# Nanobody variants against the S1 domain of Aquifex aeolicus polyribonucleotide nucleotidyltransferase

The surface covered by this nanobody was a patch of β-strands and adjoining loops, where valines and a phenylalanine lay among lysine, arginine and glutamate side chains. It belonged to the S1 motif domain of polyribonucleotide nucleotidyltransferase from Aquifex aeolicus.

Target sequence: GDVYEGKVVRVEPYGAFIEYAPGKVGLLHVSKMKERVKDARQKYKVGDVVKVKVVEIDEQGRPKFTDDV

Starting nanobody (VHH, 124 residues): EVQLLESGGGEVQPGGSLRLSCAASGFTLSSYFMSWYRQAPGKQREWVSTIYTEGSTNYAESVKGRFTISRDNAKNTLYLQMSSLRAEDTAVYYCARPSFRDEGPGVGLIPDVWGQGTLVTVKP

The predicted pose of the binder on its target:
């Protein structure tokens, strides 16, 4: 799995969206977070820098991440 | 009604400085991520810089330390201060408003509004 240093660009209760390259965004879902949270906004906010690893690619080619790096 | 209008381009000597402006209308500039792109003759449009809603910034490696993105919320205007200009900085510079997209061919933060561009020429 590829590891990226990305920036949180949007946070929803179900996860954080990470810009890992200019204009390219993937999802860090709460179920893939090392620390369990019910709401991703308890852990992340827009502007945070986070290391993430690709754990799968969705049907639209969008990477899904974990922060367990 | 949403528009971006760049200005401030022109000719400049190597090592010189120039400030580009981008007047936004039809939306509040500070509520969006805002970006500069450029397109050199014969090349694809490339990302230059982004200012994020909370005020942080990011830059392409080729311009770090020479270019500064900023905004004036009262004037609803985005800026790109360019210094130590080089011949390879010659390009049409575009202001852009990235929008979050999760459908179609452009997955990610893809500009949904572009300006018409302003030409910067760095003389030999």
């Amino acid at each position: 799995g590829d590891v990226y240093e990305g920036k949180v660009v949007r946070v929803e209760p179900y996860g954080a969206f990470i810009e890992y390259a200019p204009g390219k965004v993937g999802l860090l879902h709460v179920s893939k977070m090392k620390e369990r949270v019910k709401d991703a906004r308890q852990k992340y906010k827009v502007g945070d820098v986070v290391k993430v690893k690709v754990v799968e690619i969705d049907e639209q080619g969008r990477p899904k991440f974990t922060d367990d790096v | 009604e949403v528009q971006l209008l760049e200005s401030g381009g022109g000719e400049v000597q190597p090592g010189g400085s120039l400030r580009l402006s981008c007047a936004a209308s039809g939306f509040t500039l500070s509520s969006y991520f805002m970006s500069w792109y450029r397109q050199a003759p014969g090349k694809q449009r490339e990302w230059v810089s982004t200012i994020y809603t909370e005020g942080s910034t990011n830059y392409a490696e080729s311009v770090k330390g020479r270019f500064t993105i900023s905004r004036d919320n009262a004037k609803n205007t985005l800026y790109l201060q360019m210094s130590s200009l080089r011949a390879e900085d010659t390009a049409v510079y575009y202001c852009a408003r990235p929008s979050f997209r999760d459908e179609g061919p452009g997955v990610g933060l893809i500009p949904d509004v572009w300006g018409q561009g302003t030409l910067v020429t760095v003389k030999p």

Every structure and every verdict on binding came from computation, not measurement. Each mutant was made from the best design so far, called the baseline, and compared with it. Numbering is sequential along each chain and follows no antibody scheme.

## p.Gly108Asp

Gly108 in the binder's CDR3 only grazed target Gly23 and Val25. Replacing it with aspartate was predicted to stabilize the complex, and the change entered the baseline.

Asp108 formed a salt bridge with target Arg62, and the pose shifted. Binder Asp102 gained a salt bridge with target Arg10, and binder Val107 settled against target Phe17. Binder Phe100 traded Phe17 for target Val9, while binder Leu109 lost its packing against target Val25. Pairing carboxylates with both arginines probably helped, although the rearranged packing may also have contributed.

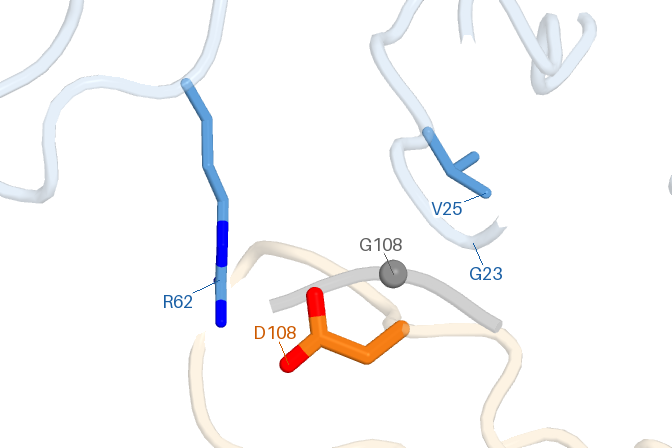
The p.Gly108Asp change with target Gly23, Val25 and Arg62, with the old side chain in gray, the new one in orange and target residues in blue. Each close-up shows one of several predicted models, with close polar atoms joined by dashes; the text follows the consensus of the predictions, so the two can differ.

## p.Gly106Gln

Glutamine replaced CDR3 Gly106, which lightly touched target Arg62. The predicted effect was neutral, and the baseline kept glycine. Gln106 packed against Arg62, but this contact apparently added little.

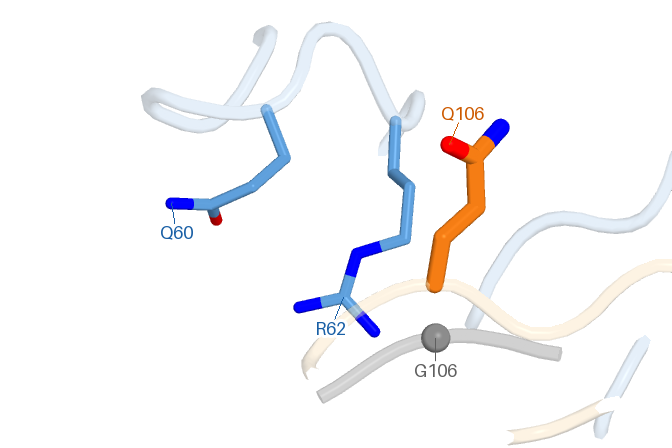
The p.Gly106Gln change with target Gln60 and Arg62.

## p.Tyr52Gln

Tyr52 in CDR2 lay against target Lys7 and Val9 and hydrogen-bonded to Glu19. With glutamine there, the modelled interaction got much weaker, and the nanobody could not be placed reliably. Glutamine can form hydrogen bonds, but it probably lacked the reach and flat packing surface of the ring.

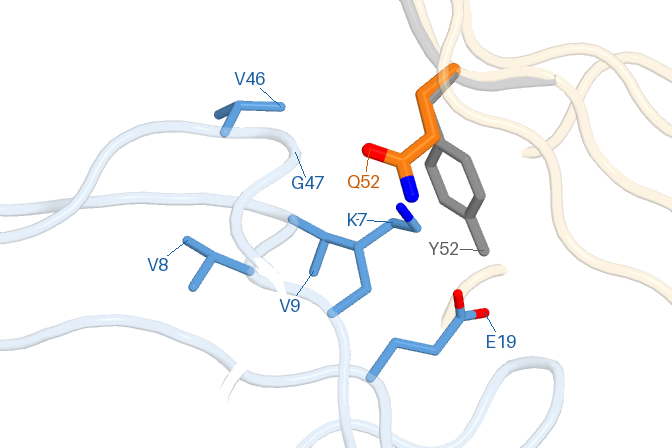
The p.Tyr52Gln change laid onto the baseline pose, with target Lys7, Val9, Glu19 and their neighbours.

## p.Asp102Phe

CDR3 Asp102, the salt-bridge partner of target Arg10, became phenylalanine. The modelled interaction stayed about as strong, and the change was not kept. Phe102 rested against Arg10, and binder Glu103 gained a salt bridge with target Arg62. These contacts may have offset the lost charge pair.

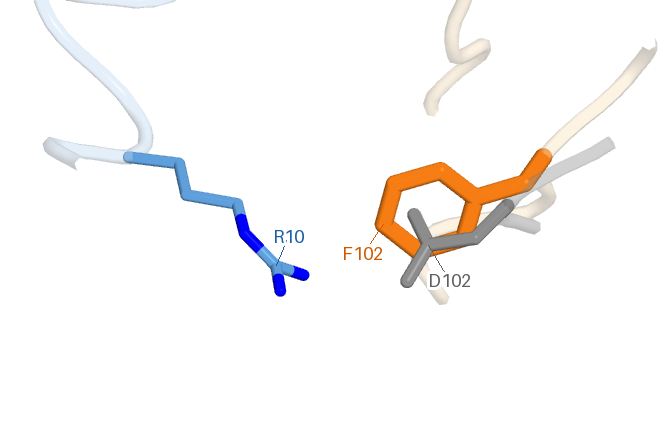
The p.Asp102Phe change with target Arg10.

## p.Tyr52Gln/p.Asp102Tyr

This mutant replaced both binder Tyr52, which contacted target Lys7, Val9 and Glu19, and binder Asp102, which paired with target Arg10. The predicted effect was strongly negative, and no dependable pose emerged. Since p.Tyr52Gln had been very damaging alone, it could account for the result; tyrosine at 102 did not rescue it.

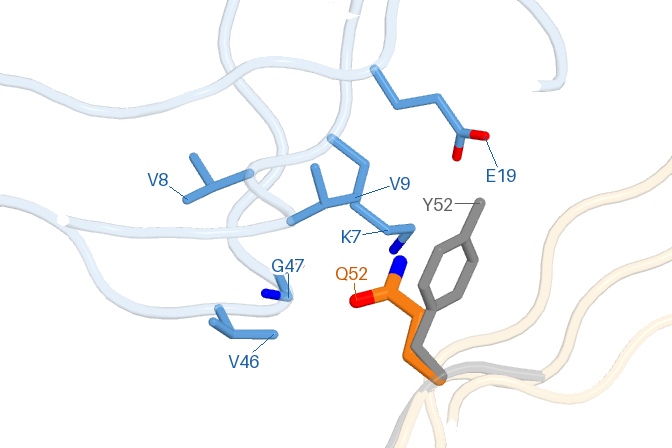
The double mutant's p.Tyr52Gln change laid onto the baseline pose, with target Lys7, Val9, Glu19 and their neighbours.

## p.Phe100Glu

Phe100 in CDR3 packed against target Val9 and Arg10. Glutamate in its place was predicted to destabilize the complex severely, leaving the binding geometry uncertain. Although an acid might seem to suit the arginine, this position probably needed to cover the valine and the nonpolar part of the arginine side chain.

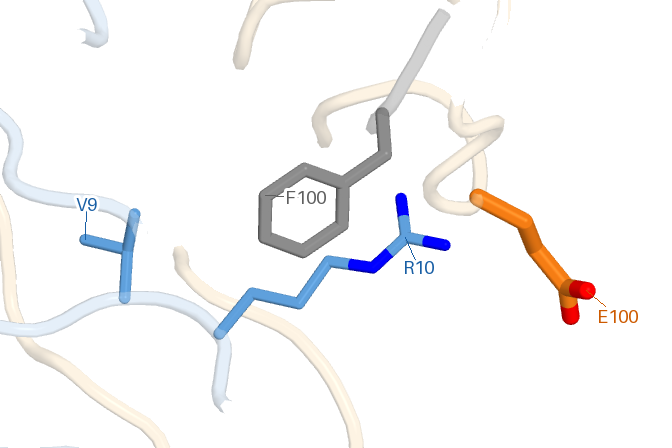
The p.Phe100Glu change laid onto the baseline pose, with target Val9 and Arg10.

## p.Thr57Trp

Tryptophan replaced CDR2 Thr57, which made only glancing contact with target Lys7. The modelled interaction became far weaker, with no trustworthy placement. So slight a contact did not explain the loss, though the bulky ring may have disturbed CDR2 itself.

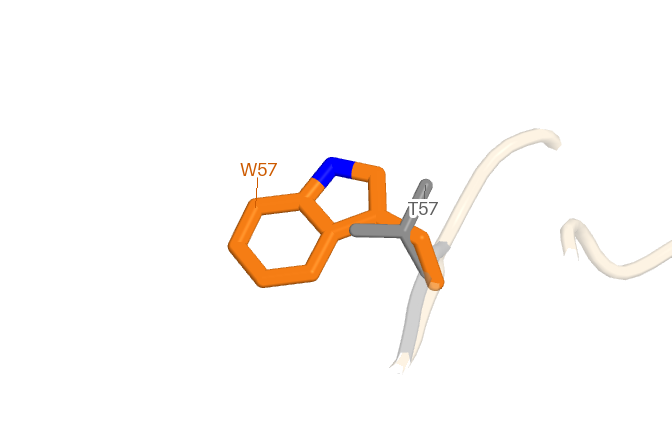
The p.Thr57Trp change laid onto the baseline pose, with no target residue near enough to draw.

## p.Tyr52Pro

Binder Tyr52, with its packing against target Lys7 and Val9 and its hydrogen bond to Glu19, was changed to proline. The predicted effect was large and negative, and the pose was unresolved. As with glutamine, losing the phenol ring was the likely cause, and proline may also have strained the backbone.

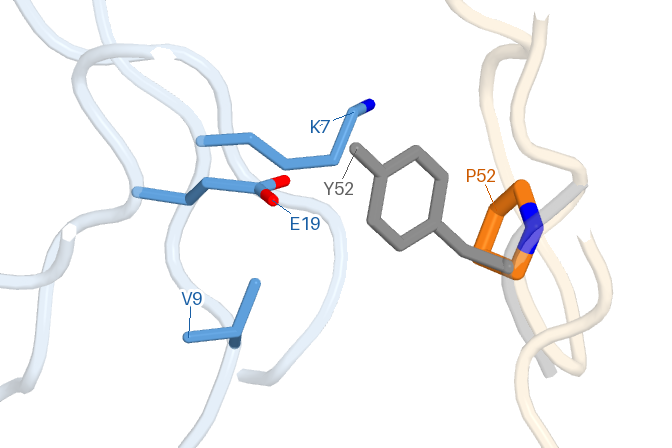
The p.Tyr52Pro change laid onto the baseline pose, with target Lys7, Val9 and Glu19.

## p.Ser56Trp

Ser56 in CDR2 hydrogen-bonded to target Lys7. Tryptophan here was predicted to destabilize the complex greatly, and no reliable arrangement was found. The change removed the hydroxyl and probably added more bulk than the site could hold.

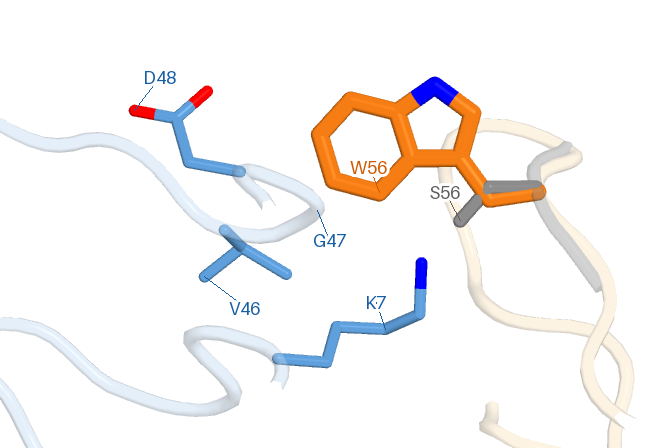
The p.Ser56Trp change laid onto the baseline pose, with target Lys7, Val46, Gly47 and Asp48.

## p.Phe100Gln

Glutamine took the place of binder Phe100, which covered target Val9 and Arg10. The modelled interaction weakened sharply, and the nanobody's position became uncertain. A neutral polar residue thus fared like glutamate, suggesting that the lost hydrophobic ring mattered more than charge.

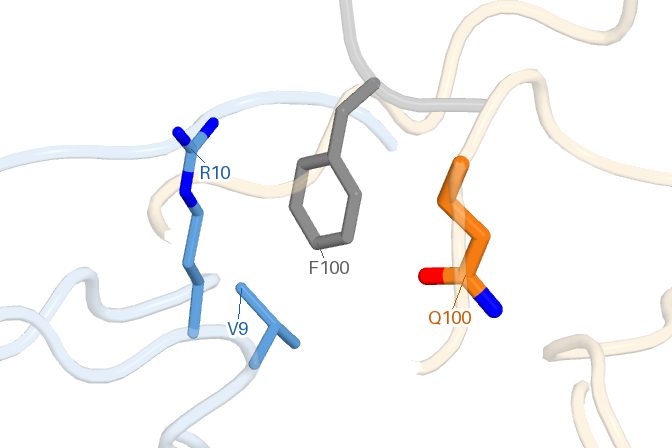
The p.Phe100Gln change laid onto the baseline pose, with target Val9 and Arg10.

## p.Leu109Ser

CDR3 Leu109, whose backbone hydrogen-bonded to that of target Gly23, became serine. The predicted effect was strongly negative, with no credible pose. Serine can make the same backbone bond, so that contact alone did not explain the result. The leucine side chain may have supported the loop or sheltered nearby nonpolar surface.

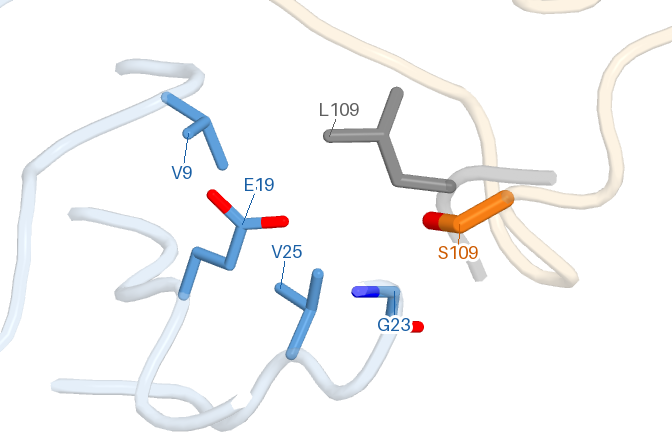
The p.Leu109Ser change laid onto the baseline pose, with target Val9, Glu19, Gly23 and Val25.

## p.Phe33Trp/p.Gly106Lys

Phe33 in CDR1 sat against target Val9 and Val46, while binder Gly106 brushed target Arg62. Changing them to tryptophan and lysine was predicted to destabilize the complex greatly, and the model gave no dependable pose. The larger ring may have crowded the valines, or the lysine may have repelled Arg62; neither change was tested alone.

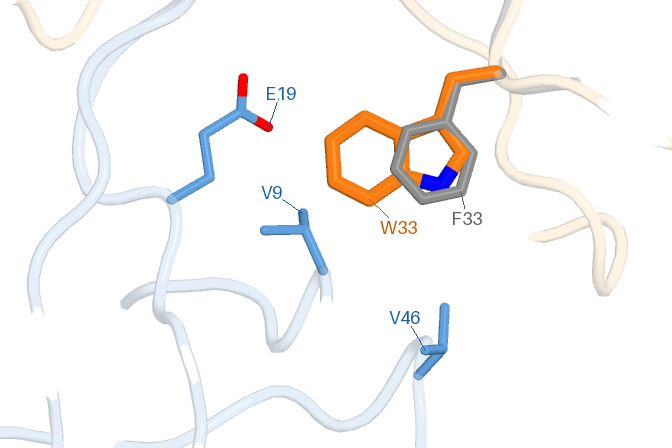
The double mutant's p.Phe33Trp change laid onto the baseline pose, with target Val9, Glu19 and Val46.

## p.Ser56Tyr

Tyrosine replaced binder Ser56, the hydrogen-bond partner of target Lys7. The modelled interaction got much weaker, and its geometry could not be trusted. Tyrosine retained a hydroxyl, but presumably held it too far out, on a ring too large for the site.

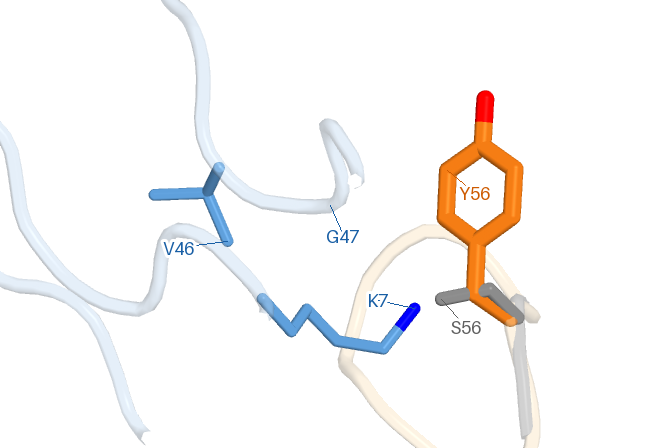
The p.Ser56Tyr change laid onto the baseline pose, with target Lys7, Val46 and Gly47.

## p.Glu54Arg/p.Ser56Thr

In CDR2, Glu54 rested against target Gly47 and Ser56 bonded to target Lys7. With arginine and threonine in their places, the predicted effect was strongly negative and no reliable pose remained. A positive charge near Lys7 or an extra methyl group at 56 could have been responsible, but the two could not be separated.

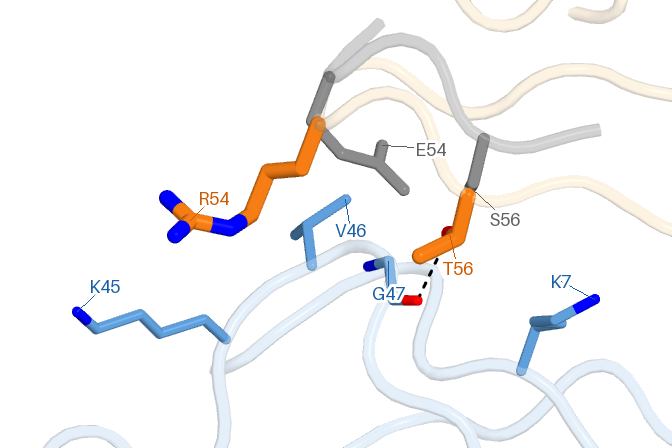
The p.Glu54Arg/p.Ser56Thr changes with target Lys7, Lys45, Val46 and Gly47.

## p.Ser99Val

Ser99 in CDR3 had no consistent contact with the target. With valine there, the modelled interaction got stronger, and the change joined Asp108 in the baseline. Val99 made no lasting contact either, so the contacts offered no explanation. A β-branched residue may have steadied the loop beside binder Phe100.

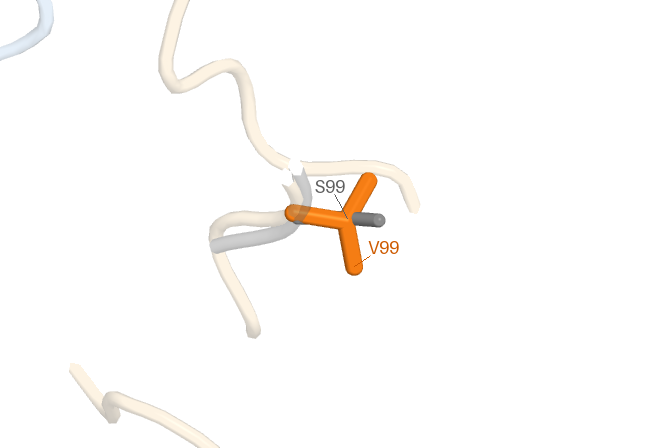
The p.Ser99Val change, with no target residue near enough to draw.

## p.Phe33Val

Binder Phe33, packed against target Val9 and Val46, was shortened to valine. This was predicted to destabilize the complex severely. Val33 no longer held contact with the target, probably because it could not reach the valines. Binder Tyr52 gained packing against target Glu19, and binder Asp108 a hydrogen bond to the backbone of target Val25, but these did not compensate.

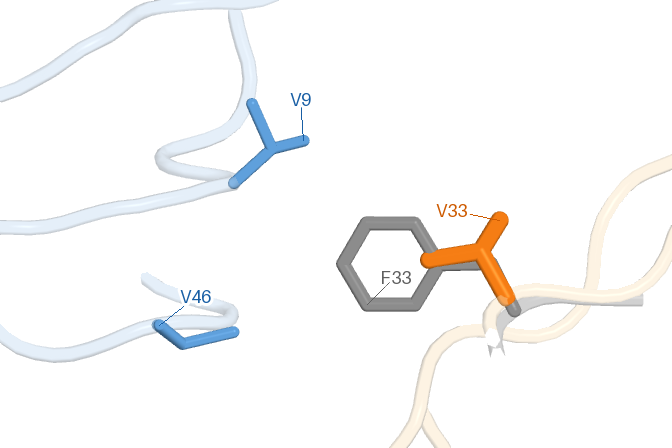
The p.Phe33Val change with target Val9 and Val46.

## p.Phe100Met

Methionine replaced binder Phe100 at its contact with target Val9 and Arg10. The modelled interaction got weaker, though the drop was smaller than with glutamate or glutamine on the earlier baseline. Met100 kept both contacts, and binder Leu109 gained packing against target Glu19. A flexible hydrophobic chain seemed to be only a partial substitute for a rigid ring.

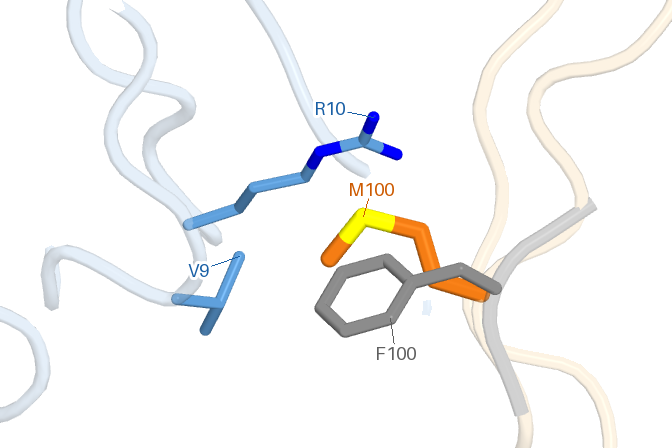
The p.Phe100Met change with target Val9 and Arg10.

## p.Ser56Gly

Binder Ser56, hydrogen-bonded to target Lys7, was reduced to glycine. The predicted effect was large and negative, and Gly56 made no persistent target contact. Crowding could not explain this loss, so the Ser56 mutants together pointed to a need for a small, well-placed hydroxyl. Glycine may also have loosened the loop.

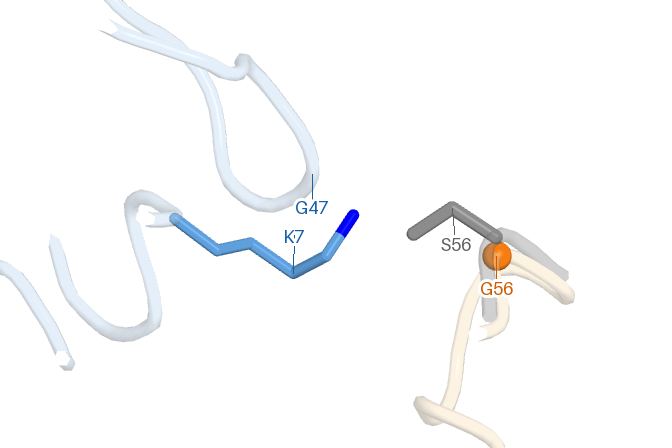
The p.Ser56Gly change with target Lys7 and Gly47.

## p.Glu54Asp/p.Pro105Tyr

In this baseline, binder Glu54 lay against target Val46 and Gly47, and CDR3 Pro105 skimmed target Phe17. Changing them to aspartate and tyrosine was predicted to stabilize the complex, and both changes were kept.

Asp54 only grazed Val46 and Gly47, and Tyr105 had no consistent target contact, so direct contacts did not explain the gain. Either change may have favored a more suitable loop shape, and neither could be credited alone.

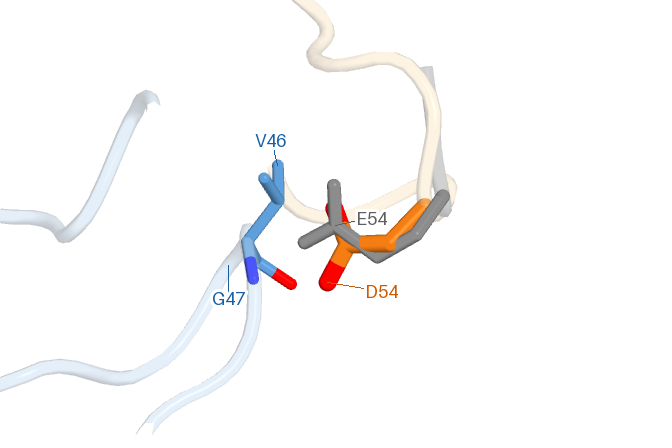
The double mutant's p.Glu54Asp change with target Val46 and Gly47.

## p.Glu54Asp/p.Ser99Val/p.Pro105Tyr/p.Gly108Asp

The best design of the series carried these four changes: EVQLLESGGGEVQPGGSLRLSCAASGFTLSSYFMSWYRQAPGKQREWVSTIYTDGSTNYAESVKGRFTISRDNAKNTLYLQMSSLRAEDTAVYYCARPVFRDEGYGVDLIPDVWGQGTLVTVKP

Its modelled interaction was far stronger than that of the starting nanobody, although the interface was predicted with only moderate confidence.

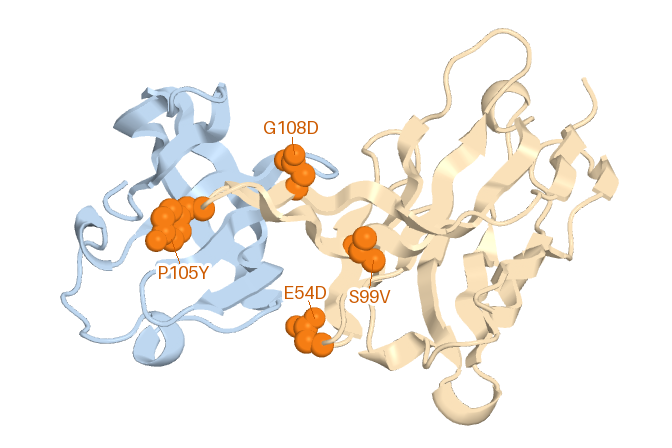
The whole final complex, with the target in pale blue, the binder in pale orange and the side chains that differ from the start as orange spheres.

## What this target wanted from a binder

The predictions favored aromatic binder residues gathered around target Val9: Phe33, which also reached target Val46; Tyr52, which engaged target Lys7 and Glu19; and Phe100, which covered target Arg10. They also favored serine at 56 for its bond to Lys7, and leucine at 109, where the backbone met target Gly23. Framework Trp47 packed against target Pro22 but was never varied.

Around this core, acidic CDR3 residues faced the target's arginines, with Asp108 and Glu103 pairing with Arg62 and Asp102 with Arg10. Asp108 had the clearest support, whereas position 102 accepted phenylalanine, just as 106 accepted glutamine. Val99 and the Asp54/Tyr105 pair were also favored, possibly through loop shape.

The predictions argued against polar residues at binder positions 100 and 109, and less strongly against methionine at 100. They also disfavored removing the ring at 33 or 52, putting tryptophan at 57, and replacing Ser56 with either glycine or a large aromatic residue.